User: The target is a DUF1236 domain-containing protein from Aureimonas, possibly just one domain of it, and the starting design is a 94-residue minibinder.

Target: MVRKLGFALVALCCLTGASLAQDSAPSIYDYALQHPTEDARLPSPPSIGASVPQSVEVHQAEGGNGVYGYFYYEGRPVVVDMTTRSIVRVG

Starting binder: SNEQKELMKYIAEIVREVEKNFEKIVREAEKNPQIMIDLLKLMEEILERVEFKSAEFEEQIEKRLNKLIEALQSGDAEIFLAKFLSILKYILDN

The predicted pose of the binder on its target:
Amino acid sequence: MVRKLGFALVALCCLTGASLAQDSAPSIYDYALQHPTEDARLPSPPSIGASVPQSVEVHQAEGGNGVYGYFYYEGRPVVVDMTTRSIVRVG
Amino acid sequence: SNEQKELMKYIAEIVREVEKNFEKIVREAEKNPQIMIDLLKLMEEILERVEFKSAEFEEQIEKRLNKLIEALQSGDAEIFLAKFLSILKYILDN
């Protein structure tokens, strides 16, 4: 259950390499500002860390690596981690 | 159970405090990475007390924990704190 926390402490010793992430949450947020979509309908305002219902269409950037996506809520972008469908940035 | 109810109240209090101070905690963690290690230890404590009632719940927690660890390894404090919240909010909602 918590085995990965023990491994995380060991892996910390190997944090000398930079991540090769080409898409970042800020870069996807900037992309979304230039590619607005129709506002999603949500039962409550989106917040950082909240899950995104499967009914919400999450858009991806052309040419991106698919790590992050976005949707619009009340005229503002919301950035989503595509693996967990959890919110990482709000407008 | 009563223990799980008290745990959920504790988690909700942490969520409220982190949301309220999100940017401040990010800035502090950028200056002092030990803050992220301390939050990881707090997460470990919480997860030891949470009742894992289904395989789906366990799978969803593991998935989110993997993303938290990735953020720690990359040193991205904003993403780390967002992933920290994602685990806690998942627990509260399920």

Where does the binder sit?

Advisor: Mainly on a target loop from Ser47 to Ser51 and a stretch of strand and loop from Asp81 to Arg89, which it meets with helices 3 and 4 and with Phe22 of helix 1. All structures and binding changes here are computed, and no measurement confirms them. Each step is compared with the reference, the best design so far.

User: What do K67E and K89R do?

Advisor: They are predicted to weaken binding greatly. In helix 3, Lys67 forms a salt bridge with target Asp81, whereas Glu67 sets two negative charges side by side. In helix 4, the binder's new Arg89 keeps the lysine's hydrogen bond to the backbone of target Ile48 but loses the one to Ser47. Repulsion is a likely cause, though either edit may contribute.

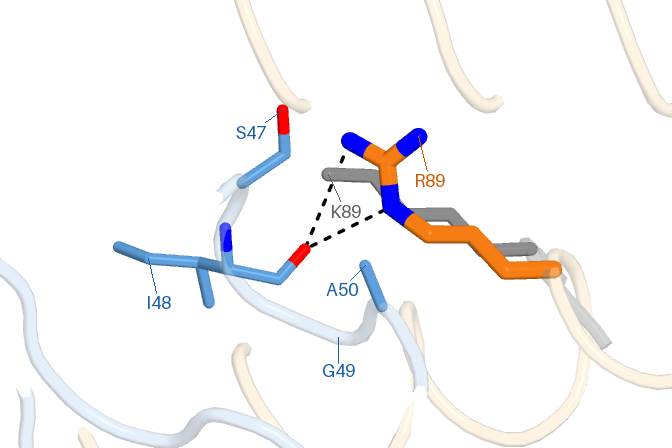
K89R beside target Ser47 to Ala50, with the old side chain gray, the new one orange and target residues blue. Only one of the repeated predictions is pictured each time, with dashes for its possible hydrogen bonds; the discussion ignores those that don't recur across predictions.

User: And E62R, L72H and L85Y?

Advisor: The variant scores far below the reference and has no reliable pose. Of the original residues, only Leu85 in helix 4 holds a steady contact, against target Ile48. Tyrosine may be too bulky there, but its effect cannot be separated from the others.

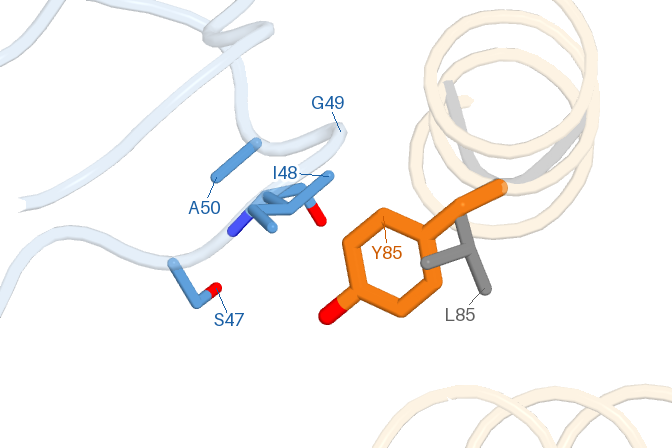
L85Y laid onto the earlier pose, near target Ser47 to Ala50.

User: What about L40V, F52V and L72I?

Advisor: Predicted affinity is essentially unchanged, so the reference stays. None of the three starts with a lasting target contact. Afterward, Val52 only grazes target Met1, and Ile72 just brushes target Leu12.

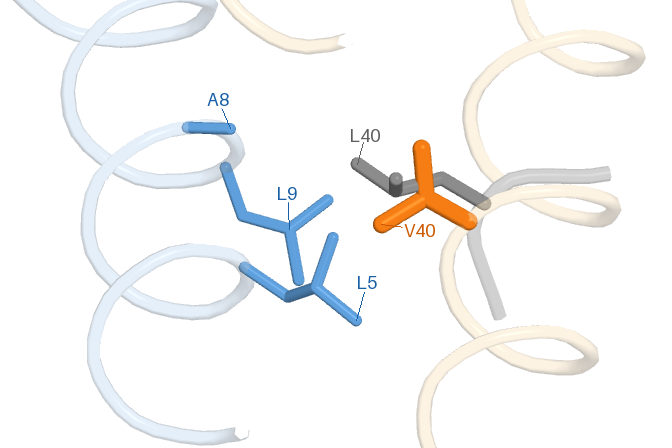
L40V near target Leu5, Ala8 and Leu9.

User: How do Q73I and I79F fare?

Advisor: They are predicted to bind much worse. Binder position 73 stays off the target. Ile79, in helix 4, rests on target Val88, and Phe79 reaches Tyr68 as well. The ring may fit poorly despite its added contact, although Q73I could share responsibility.

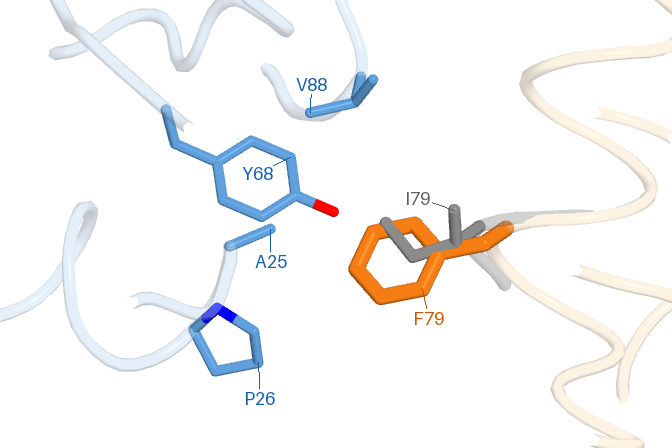
I79F among target Ala25, Pro26, Tyr68 and Val88.

User: What follows from I61V?

Advisor: The predicted effect is neutral, and the edit is not kept. Neither side chain at this helix 3 position engages the target, though binder Leu47 picks up a contact with target Val2.

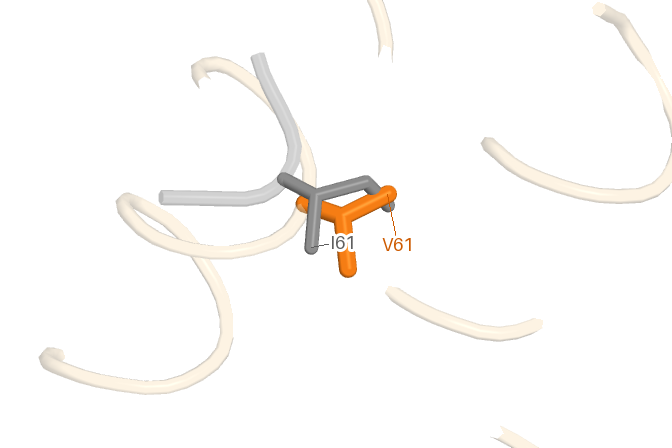
I61V, with no target residue close enough to draw.

User: And F52L?

Advisor: It scores about level with the reference, which stays. In this binder loop, leucine leans on target Met1 where phenylalanine has no stable partner, but that contact appears to add little.

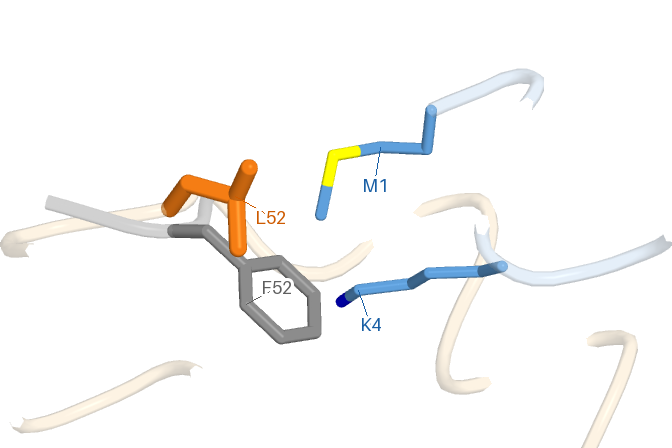
F52L near target Met1 and Lys4, with the old binder laid onto the new pose.

User: What happens with Q73W and E78I?

Advisor: Predicted affinity is far lower. Trp73 gains a contact with target Thr16, but Ile78, in helix 4, cannot make the glutamate's salt bridge to target Arg89. Binder Leu65 also leaves target Leu5. The missing charge pair is a plausible cause, though this step does not isolate it.

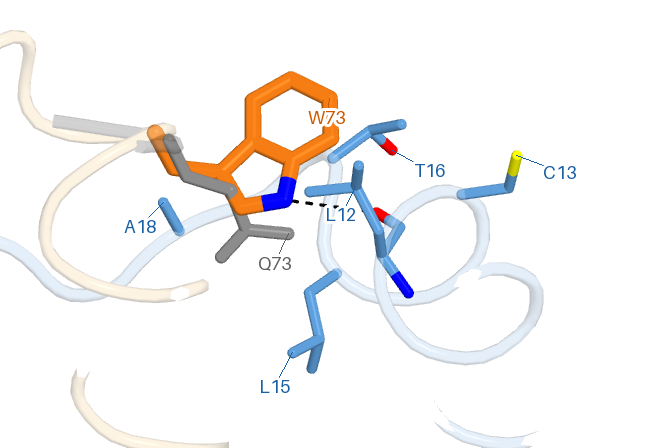
Q73W near target Leu12, Cys13 and Thr16, with the old binder laid onto the new pose.

User: What does S86Q do?

Advisor: It is predicted to weaken binding sharply, leaving no dependable pose. Binder Ser86, in helix 4, lies against target Gly49. Glycine has no side chain and lets a helix come very close, so there is probably no room for the longer glutamine.

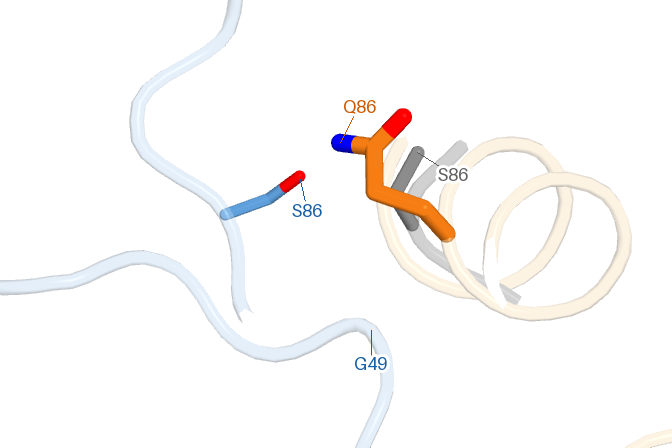
S86Q beside target Gly49 and Ser86.

User: How about R64K, L72F and S74F?

Advisor: This variant is predicted to bind far worse, and its placement is uncertain. Binder Arg64, in helix 3, hydrogen-bonds to target Ser51 and the backbone of Thr84. Lysine keeps the charge but lacks the broad guanidinium group that could span both. The two phenylalanines replace residues outside the interface, yet might also disturb the binder's fold.

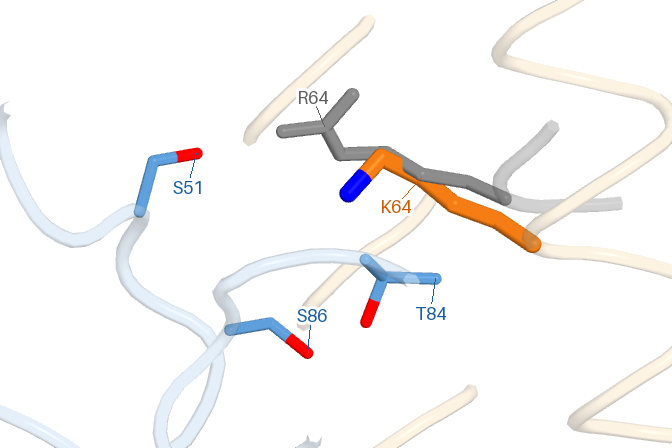
R64K near target Ser51, Thr84 and Ser86.

User: And I79Y?

Advisor: The predicted effect is strongly negative. Tyr79 keeps the contact with target Val88, adds one with Tyr68 and hydrogen-bonds to both Tyr68 and Asp81. However, binder Arg64 loses its bond to target Ser51. As with phenylalanine here, a large ring may unsettle the surrounding fit, and this time the edit acts alone.

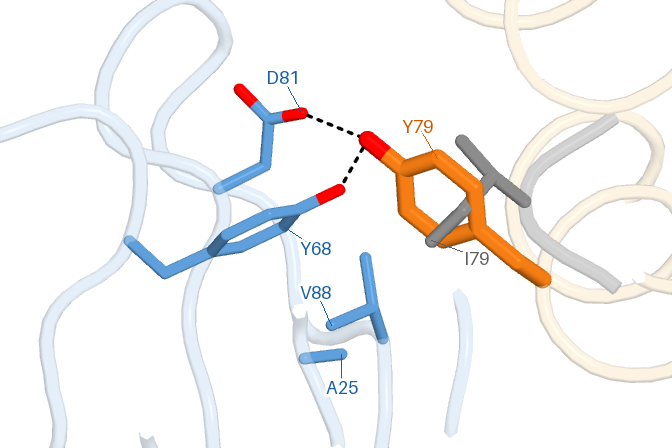
I79Y among target Ala25, Tyr68, Asp81 and Val88.

User: What comes of E19D and M36R?

Advisor: The pair is predicted to bind better and becomes the reference. In helix 1, Glu19 skims target Ser47 and Ile48, and the shorter Asp19 skims only Ile48. Position 36, in helix 2, stays clear of the target. The pose shifts, bringing binder Phe52 onto target Arg3 and binder Glu58 onto target Val2. The edited residues' own contacts do not explain the gain.

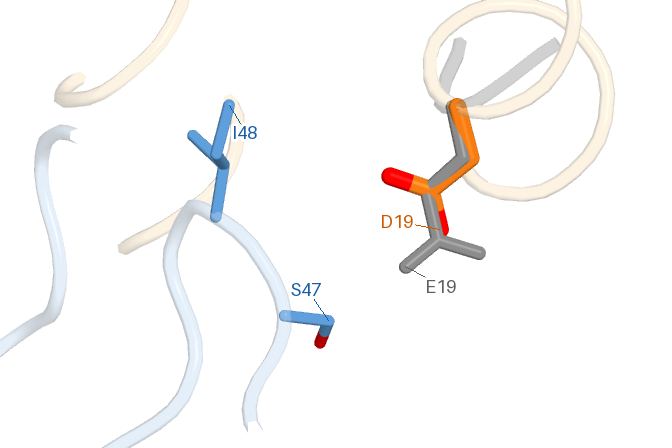
E19D beside target Ser47 and Ile48.

User: What about L40F, E44L and L68F?

Advisor: Predicted affinity is higher, and all three carry forward. In helix 2, Leu40 lightly touches target Leu9 and Glu44 rests on target Gly6, yet none of the new residues, including Phe68 in helix 3, holds a target contact. Binder Glu58 also leaves target Val2. Better packing within the binder is conceivable, but the contacts offer no explanation.

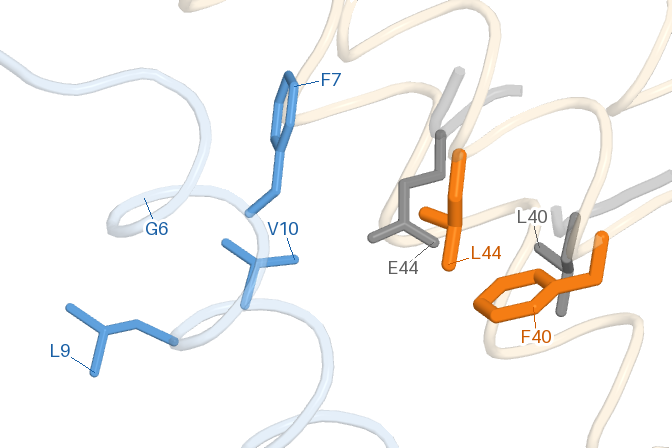
E44L and L40F near target Gly6, Phe7, Leu9 and Val10.

User: How do E48K, F52L and I79F compare?

Advisor: They score well below the reference, a large drop. Binder Lys48 and Leu52 have no firm target contact, while Phe79 trades target Val88 for Ala25 and Tyr68. The pose moves, breaking the salt bridge from binder Glu78 to target Arg89. The earlier results at position 79 make its ring the main suspect.

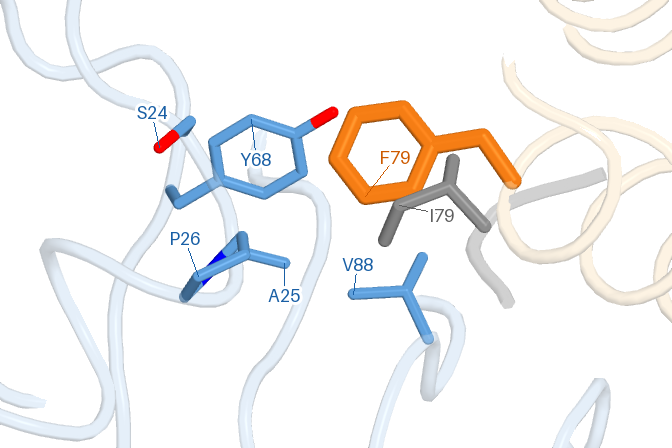
I79F near target Ala25, Tyr68 and Val88.

User: And F22Y with L65M?

Advisor: Predicted binding is about the same, so neither is kept. Binder Tyr22 covers target Ile48 as phenylalanine does, suggesting that the hydroxyl is tolerated. Position 65 has no steady contact before or after.

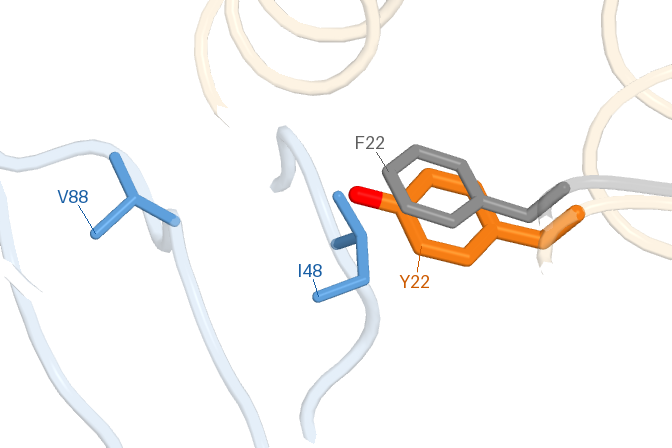
F22Y near target Ile48 and Val88.

User: What do I69L, E78I and K89Q give?

Advisor: The variant is predicted to bind much worse, with no trustworthy pose. Binder Ile69 only brushes target Val10, but the other edits remove two charged groups: Glu78, which pairs with target Arg89, and Lys89, which hydrogen-bonds to the target's Ser47 and Ile48 backbone. Either loss could matter.

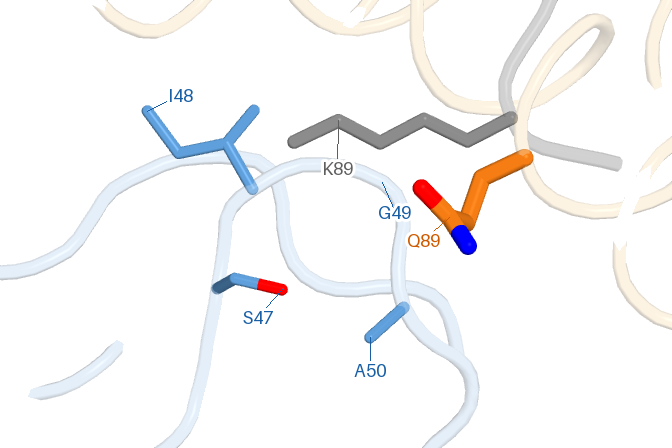
K89Q beside target Ser47 to Ala50.

User: What about L47Y, E62K and L65F?

Advisor: The predicted effect is negligible, and the reference stands. The new residues gain contacts with target Lys4, Phe7 and Ala8, respectively, while binder Lys83 stops packing against target Asp81. Again, touching the target's N-terminal stretch seems to bring little.

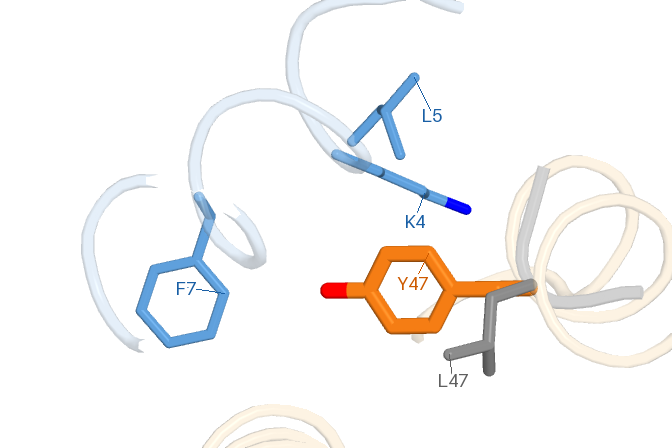
L47Y near target Lys4, Leu5 and Phe7.

User: And K83F?

Advisor: It is predicted to strengthen binding and becomes the reference. Lys83, in helix 4, forms a salt bridge with target Asp81. Phe83 gives that up but lies across target Asp81, Thr84 and Val88, and binder Ser86 gains a hydrogen bond to target Ser86. Burying more surface probably outweighs the lost bridge, especially as binder Lys67 still pairs with that aspartate.

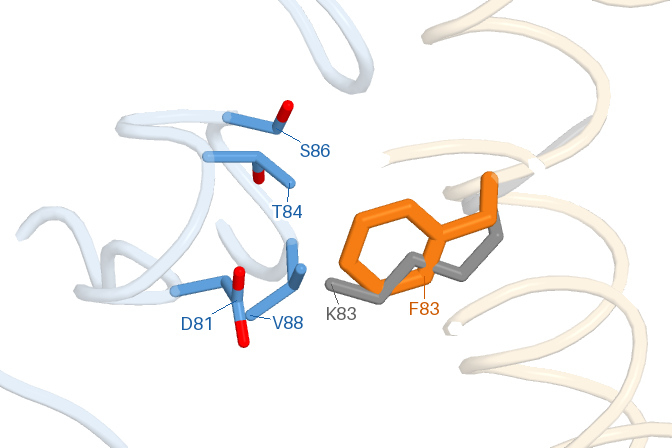
K83F among target Asp81, Thr84, Ser86 and Val88.

User: What does A82M do?

Advisor: Predicted affinity is lower, so it is not kept. Ala82, in helix 4, touches target Val88, and Met82 also reaches Ile48, Gly49 and Ile87. But binder Ile79 and Phe83 both lose target Val88, suggesting that methionine crowds out its neighbors.

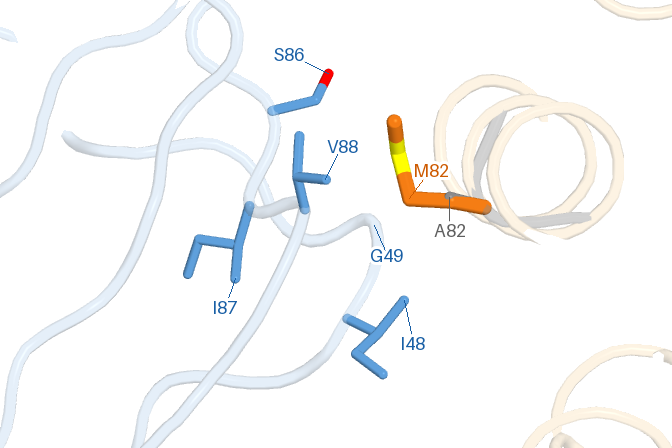
A82M near target Ile48, Gly49, Ile87 and Val88, with the old binder laid onto the new pose.

User: Which design is best overall?

Advisor: The one carrying E19D, M36R, L40F, E44L, L68F and K83F. It is predicted to bind far better than the start, with a confidently modelled interface.

Final binder: SNEQKELMKYIAEIVREVDKNFEKIVREAEKNPQIRIDLFKLMLEILERVEFKSAEFEEQIEKRLNKFIEALQSGDAEIFLAFFLSILKYILDN

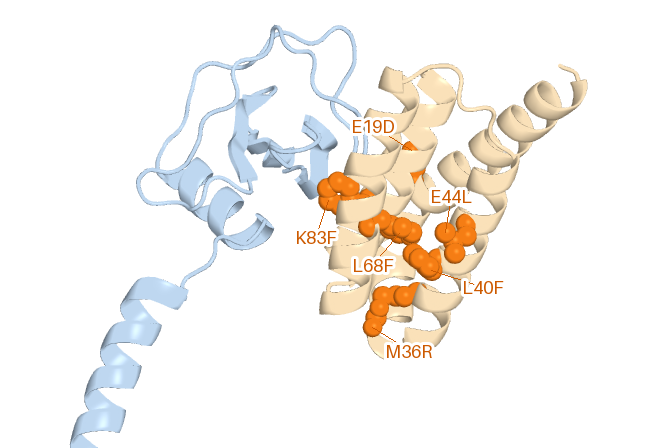
The final complex, with the target pale blue, the binder pale orange and side chains that differ from the start as orange spheres.

User: So what does this target want from a binder?

Advisor: The predictions favor a close-fitting helix 4 with polar contacts around it. Target Val88 takes a compact Ile79, a small Ala82 and an aromatic Phe83, the only gain traced to a single edit. Target Ile48 takes Leu85 and an aromatic ring at binder position 22, while target Gly49 suits a small Ser86.

Around these, the favored designs keep Arg64 for target Ser51 and Thr84, Lys67 for target Asp81, Glu78 for target Arg89, and Lys89 for target Ser47 and Ile48. These four were only changed alongside other edits, so their individual worth is less certain.

The predictions argue against rings at binder position 79, longer side chains at 82 and 86, and probably a negative charge facing target Asp81. Extra contacts at the target's N-terminus offer little by themselves, and a new contact at the main site can cost more than it brings if it displaces existing ones.